Shaping a minibinder for a Siphonobacter ACT domain-containing protein

The target is an ACT domain-containing protein from Siphonobacter.

Target sequence: MKQISFQTNLDSPLGIQLIKETLAPLGITRFSVDFISHSLEVFSEWIAPERIAEALKKLDIHCQLLAVK

Starting minibinder: PSPPEEFVIFIEYYVRLVEEAIKNGDDYVNYEAVKRMYDYLIKFLEENPDLSEEEREKIEDAIKKLKKYAKILKERQ

Structure prediction before any mutation:
């Protein structure tokens, strides 16, 4: 399981359910958000970070890759 | 400077989000995120001495809850 970390423009908890719904079709069920640091951590084994960022862009969430562990 | 009313509403919603995550065992907020939030709120109170009584009480209540929830999240980590 890879831990993929993004810097984002996230600043509101209102979109959490939408993030959940957007990531579910990619097979992603685990993610963590920090609204002070504006970071998003996603846990996935197969999905490229670029596909995650592309999917979240539909929600106007802009992701810059910080790390893959 | 006076805090925006929208920020107090955001914080109340954030607290409910954390409560739901704990109840459901969801991971979309973690210990570090919640700790960073309540530390921010403590600083917010210090920097905004002219908050209304109601606004101050709401933020203080949120800090109290978030400290409790952070402890729960840390224990699950």
């Amino acid at each position: 399981m890879k831990q993929i970390s993004f810097q984002t423009n996230l600043d509101s908890p209102l979109g959490i359910q939408l993030i959940k719904e957007t990531l579910a079709p990619l097979g992603i069920t685990r993610f963590s958000v920090d609204f002070i640091s504006h970071s998003l951590e996603v846990f996935s084994e197969w999905i490229a970070p670029e596909r995650i960022a592309e999917a979240l862009k539909k929600l106007d969430i802009h992701c810059q890759l910080l790390a893959v562990k | 400077p006076s805090p925006p009313e929208e920020f107090v509403i955001f914080i109340e919603y954030y607290v409910r989000l954390v409560e739901e995550a704990i109840k459901n065992g969801d991971d979309y907020v973690n210990y570090e995120a919640v700790k960073r939030m309540y530390d921010y709120l403590i600083k917010f109170l210090e920097e905004n001495p002219d908050l209304s009584e109601e606004e101050r009480e709401k933020i203080e209540d949120a800090i109290k809850k978030l400290k409790k929830y952070a402890k729960i999240l840390k224990e699950r980590q």

Every structure and binding outcome here is a prediction drawn from a modelled interface, not a measurement.

What happens if the binder takes Arg36Met, in its second helix? It ranks worse than the starting design. The arginine lies against the target's Asp34 and Ile36 and forms a salt bridge with Asp34, whereas the variant cannot be placed reliably on the target. Methionine is long but uncharged, so the missing salt bridge is a likely cause.

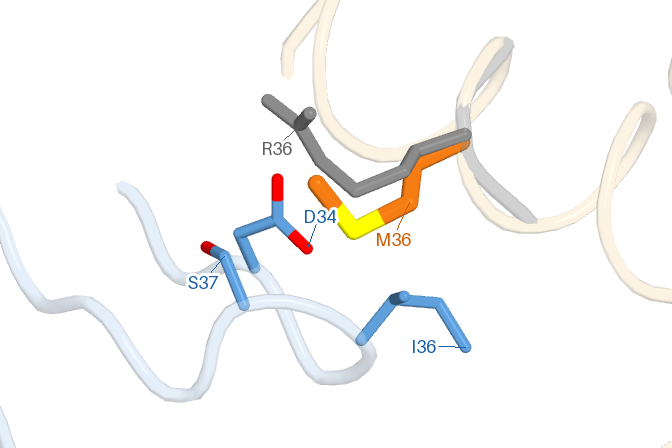
Arg36Met laid onto the earlier pose near target Asp34, Ile36 and Ser37, with the old side chain gray, the new one orange and target residues blue. Dashes in these pictures mark polar contacts in a single prediction; the description keeps to bonds found in a majority of the models.

How does Glu32Ile, earlier in that helix, fare? The ranking hardly moves, and the starting sequence remains the working design. The glutamate only grazes the target's Asp34, so there may be little to lose, although the variant's pose is too uncertain to show what isoleucine does.

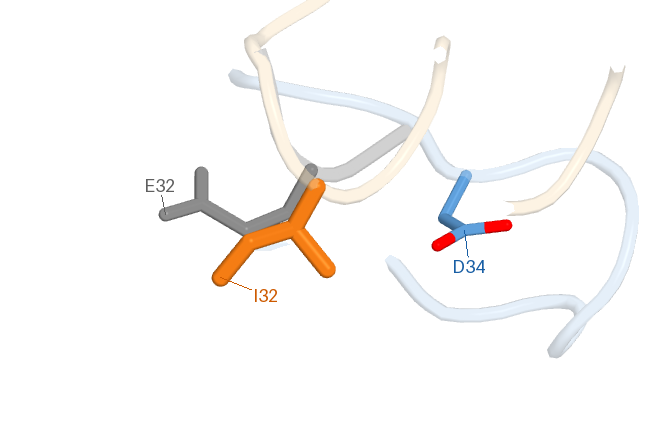
Glu32Ile beside target Asp34.

What about Leu17Gln, in the first helix? This also ranks about the same and is not kept. Leucine and glutamine both rest against the target's Ile16, suggesting that this hydrophobic contact tolerates a polar side chain of similar size.

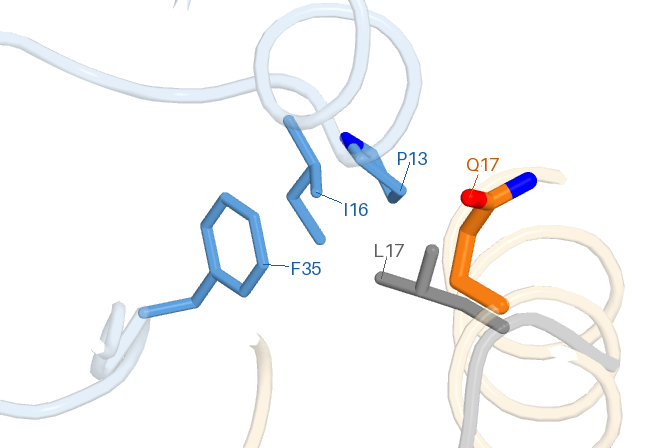
Leu17Gln with target Pro13, Ile16 and Phe35.

Suppose Leu17Arg comes with the loop substitution Asp27Tyr? The pair ranks level with the working design, which stays. Arginine still reaches the target's Ile16. Tyrosine trades the aspartate's salt bridge with target Arg30 for packing against that residue, and the backbone hydrogen bond to target Ser32 survives. That salt bridge appears dispensable, though the two changes could be offsetting each other.

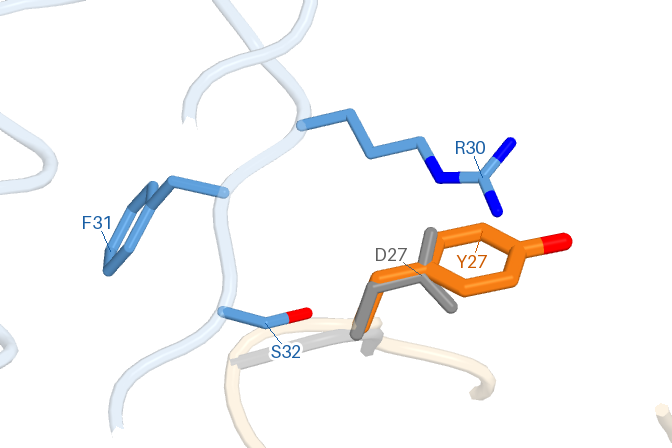
Asp27Tyr with target Arg30, Phe31 and Ser32.

Where do Phe10Tyr, Tyr28Phe and Met37Phe together leave the design? It ranks worse, with no dependable pose. In the working design, Phe10 in the first helix meets the target's Ser12 and Pro13, and Met37 in the second meets its Ile36. Between them, the loop residue Tyr28 packs against target Ile16 and Phe31 and pairs backbone to backbone with target Phe31 and Val33. With all these sites altered at once, no single substitution can be blamed.

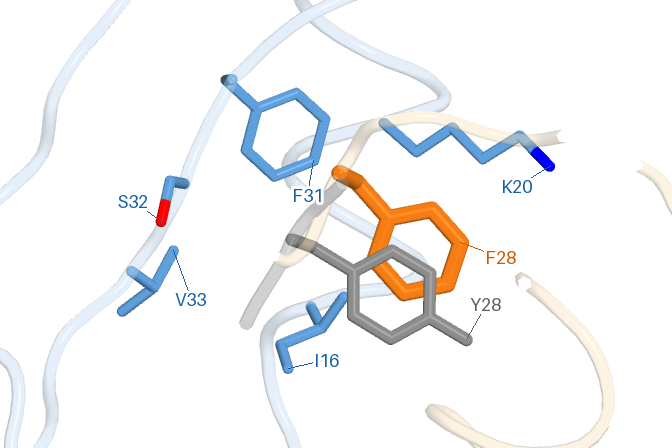
Tyr28Phe with target Ile16, Lys20, Phe31, Ser32 and Val33.

How do Tyr13Phe and Arg36Trp, one in each of those helices, compare? The result is a worse ranking and an unresolved pose. The binder's Tyr13 covers the target's Pro13 and Leu14, and phenylalanine keeps its ring. Tryptophan, like methionine earlier, cannot form a salt bridge with target Asp34, which makes it the stronger suspect without proving the case.

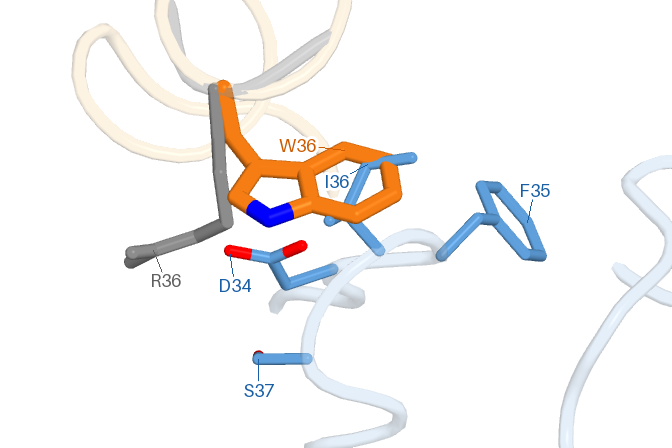
Arg36Trp laid onto the earlier pose near target Asp34, Phe35, Ile36 and Ser37.

What does Asn30Glu do in the binder's loop? It ranks worse. Asparagine only brushes the target's Ser32, and the variant has no trustworthy pose, so the contacts do not explain the drop. A longer, charged side chain may fit poorly beside the target's strand.

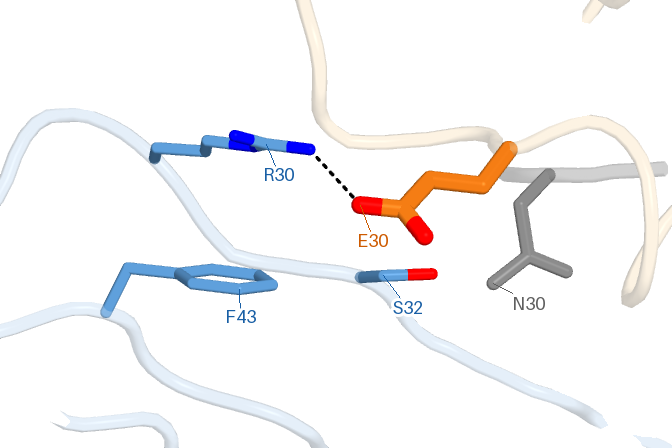
Asn30Glu with target Arg30, Ser32 and Phe43.

And Phe10Ile, Tyr14His and Ala33His in one round? Together they rank worse, and where the binder sits becomes unclear. The original residues touch the target's Ser12 and Pro13, its Phe35, and its Asp34, respectively. Shrinking the aromatic side chains in the first helix could loosen the packing, while histidine could crowd the alanine's place in the second, but these effects cannot be separated.

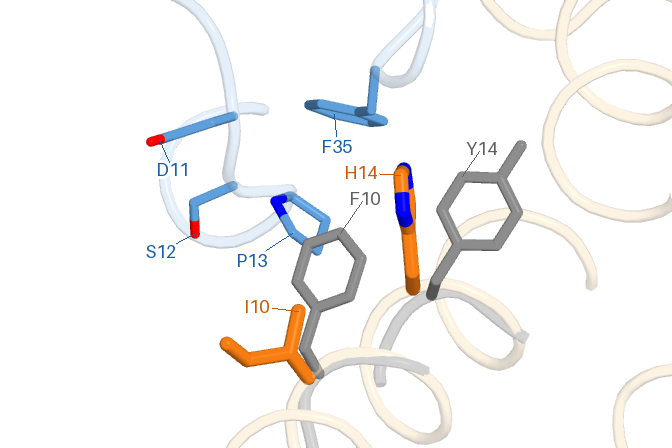
Phe10Ile and Tyr14His laid onto the earlier pose near target Asp11, Ser12, Pro13 and Phe35.

What follows from Tyr13Gln with the loop substitutions Val29Ala and Asn30Ala? The variant ranks worse and yields no convincing pose. Glutamine removes the ring that lies on the target's Pro13 and Leu14, and the alanines trim residues that lightly touch its Val33 and Ser32. Either poorer packing or a less settled loop could be responsible.

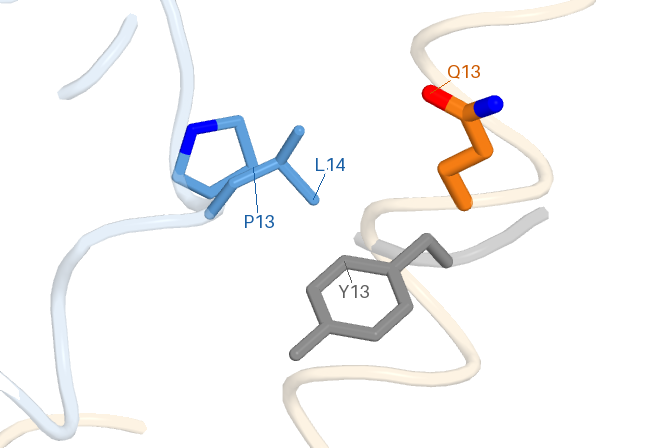
Tyr13Gln with target Pro13 and Leu14.

How does Tyr28Lys do on its own? Its ranking is worse, and its placement uncertain. Tyrosine sets a broad ring against the target's hydrophobic Ile16 and Phe31. A flexible, charged lysine is probably a poor match for that surface, and may also hold the neighboring backbone pairing less steadily.

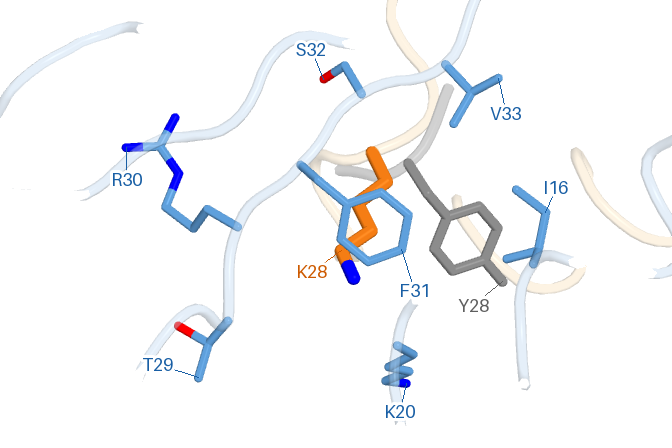
Tyr28Lys laid onto the earlier pose near target Ile16, Lys20 and Thr29 through Val33.

What if Tyr13Trp, Leu17Ile and Tyr28Phe are combined? They rank about the same, so the working design is still the original. Tryptophan keeps the contacts with target Pro13 and Leu14, while isoleucine touches target Pro13 in place of Ile16. Phenylalanine retains the packing on target Ile16 and Phe31 and the backbone bond to Val33, but loses the one to Phe31. The binder's Asn30 gains a hydrogen bond to target Ser32. At position 28, the ring seems to matter more than the hydroxyl.

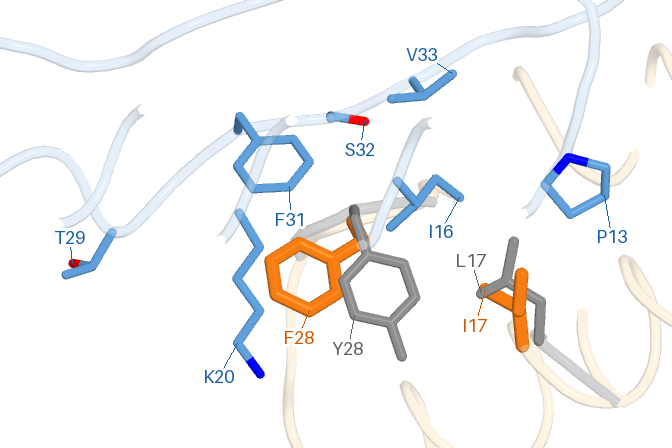
Tyr28Phe and Leu17Ile with target residues including Pro13, Ile16, Phe31 and Val33.

What comes of Asp27Ser together with Ala62Gly, in the third helix? This pair ranks better and becomes the working design. Serine gives up the salt bridge with target Arg30 but hydrogen bonds to the backbone of target Phe31, and the backbone bond to target Ser32 remains. A small hydroxyl side chain plausibly suits this close approach to a strand. Position 62 has no lasting target contact before or after, so serine is the likelier contributor, though it is not tested alone.

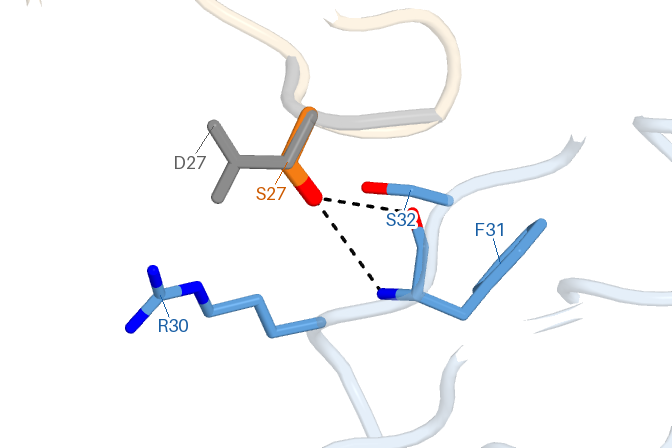
Asp27Ser with target Arg30, Phe31 and Ser32.

From this new base, what is the effect of Tyr13His? It ranks far better and is carried forward. In the working design the tyrosine now reaches only the target's Leu14, whereas histidine lies against both Pro13 and Leu14. The smaller ring may settle more closely on this helix. Still, tyrosine and tryptophan touch both residues in earlier designs, so contacts alone do not account for so large a gain.

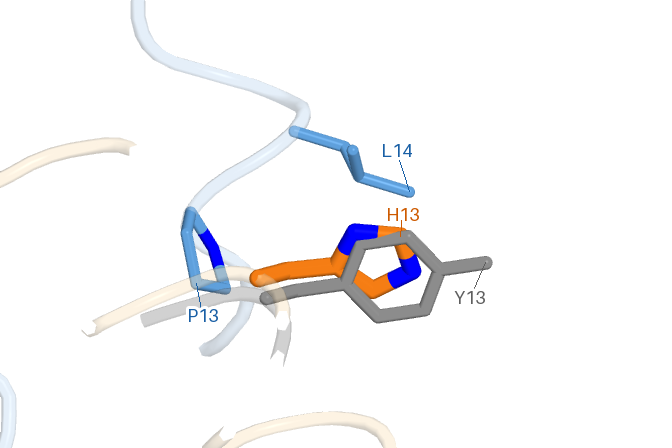
Tyr13His with target Pro13 and Leu14.

How does the second helix respond to Tyr40Glu? The design ranks worse. Glutamate still touches the target's Ile36, but a carboxylate is presumably a poorer cover for that hydrophobic side chain than a ring. The first helix's contacts change too, as Leu17 picks up target Phe35 and His13 loses target Pro13.

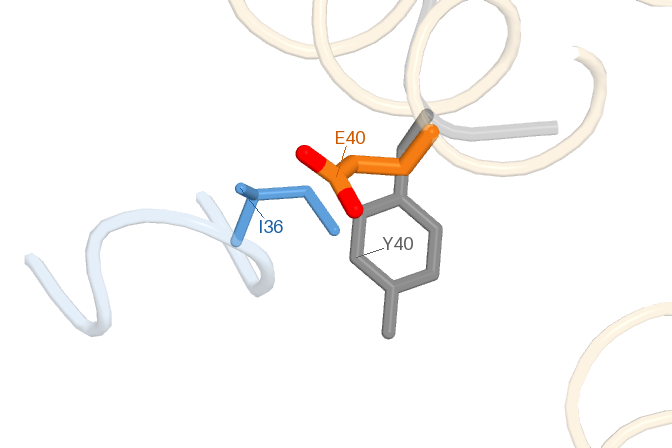
Tyr40Glu beside target Ile36.

What does Asp26Glu, in the loop, bring? It ranks better and joins the working design. Aspartate has no persistent target contact here, but glutamate forms a salt bridge with the target's Lys20. The charge is unchanged, so the extra methylene probably supplies the reach.

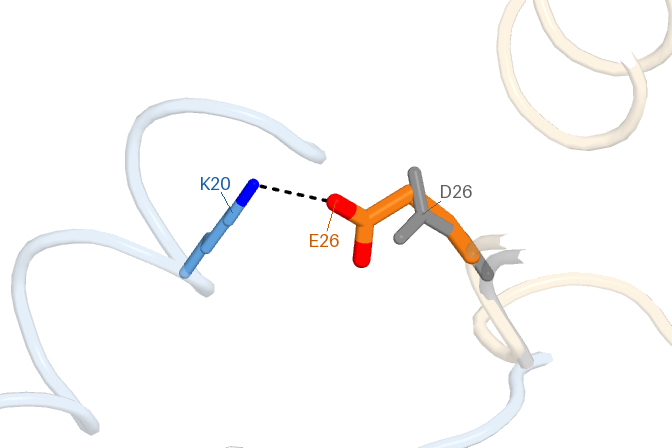
Asp26Glu beside target Lys20.

What happens with Leu17Phe? It ranks far worse. Leucine by now rests on the target's Pro13 and Ile16, and phenylalanine extends this to Val33 and Phe35. Yet the binder's His13 loses target Pro13, and its Tyr28 loses the backbone bond with target Phe31. Since glutamine, isoleucine and even the long but flexible arginine are tolerated in earlier designs, the rigid ring may be wedging its neighbors out of place. Touching more of the target need not mean fitting it better.

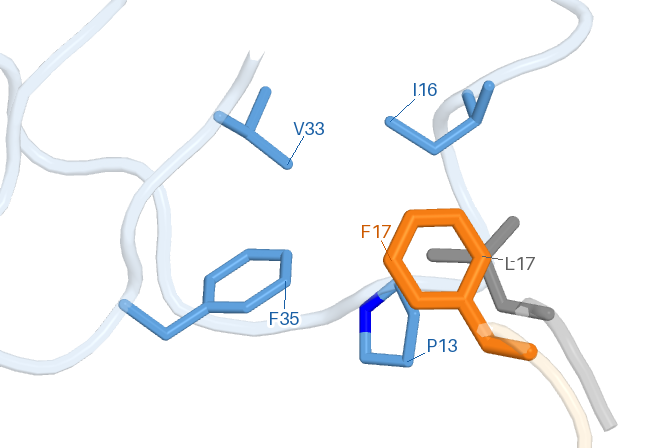
Leu17Phe with target Pro13, Ile16, Val33 and Phe35.

How do Glu12Ile and Arg16Glu in the first helix fare alongside Glu32Pro in the second? The combination ranks better, and all three are kept. Positions 12 and 16 stay without regular target contacts, and proline skims target Asp34 just as glutamate does, so the contacts leave the gain unexplained. Proline can steady the start of a helix, and the others may affect the binder's own fold, but none can be credited individually.

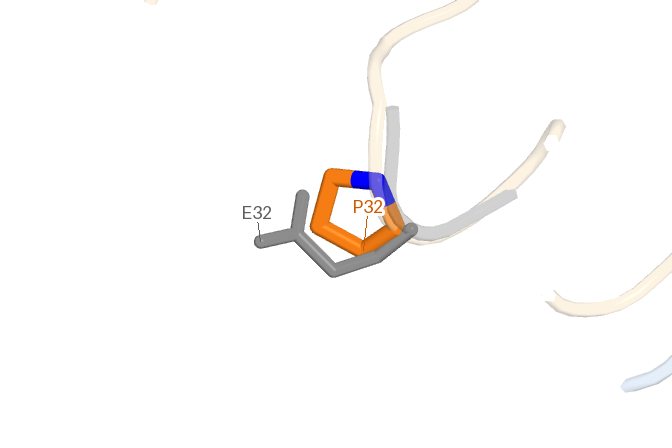
Glu32Pro, with no target residue close enough to be drawn.

What about Tyr14Phe, in the first helix? It ranks worse and is not adopted. Both rings pack against the target's Pro13 and Phe35. The hydroxyl therefore seems to contribute something, although the contacts do not reveal what.

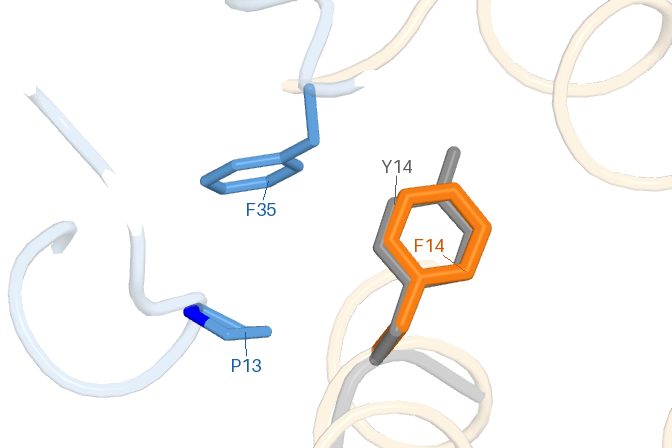
Tyr14Phe with target Pro13 and Phe35.

The best design overall carries Glu12Ile, Tyr13His, Arg16Glu, Asp26Glu, Asp27Ser, Glu32Pro and Ala62Gly. It ranks far better than the start, and its interface is predicted with confidence.

Final minibinder: PSPPEEFVIFIIHYVELVEEAIKNGESYVNYPAVKRMYDYLIKFLEENPDLSEEEREKIEDGIKKLKKYAKILKERQ

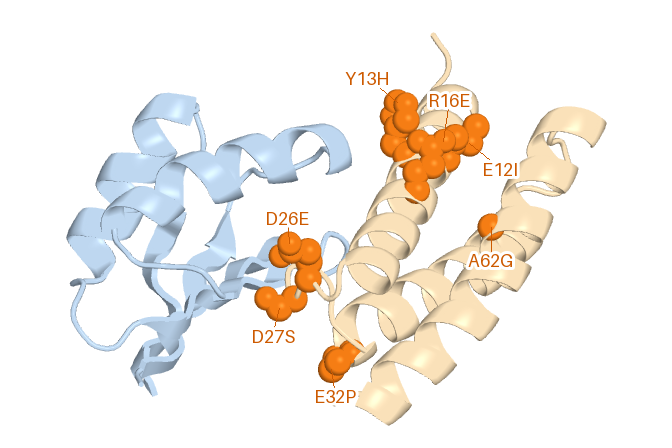
The final complex, with the target pale blue, the binder pale orange and side chains that differ from the start shown as orange spheres.

So what does this target want from a binder? In the first helix, the predictions favor rings at Phe10, His13 and Tyr14 over the target's Pro13, Leu14 and Phe35, with the compact histidine preferred to tyrosine at 13 and the hydroxyl retained at 14. Position 17, beside target Pro13 and Ile16, is best left as leucine or another non-aromatic residue.

In the binder's loop, they favor a glutamate at 26 long enough to reach target Lys20, a small hydrogen-bonding serine at 27, and an aromatic residue at 28 that covers target Ile16 and Phe31 while its backbone pairs with the target's strand. Asn30 adds a hydrogen bond to target Ser32. In the second helix, they favor the positive Arg36 opposite target Asp34, with the small Ala33 nearby and with Met37 and Tyr40 packed around target Ile36.

The changes to avoid, by these predictions, are removing the charge at 36, placing lysine at 28 or glutamate at 30 or 40, dropping the hydroxyl at 14, and putting a bulky ring at 17.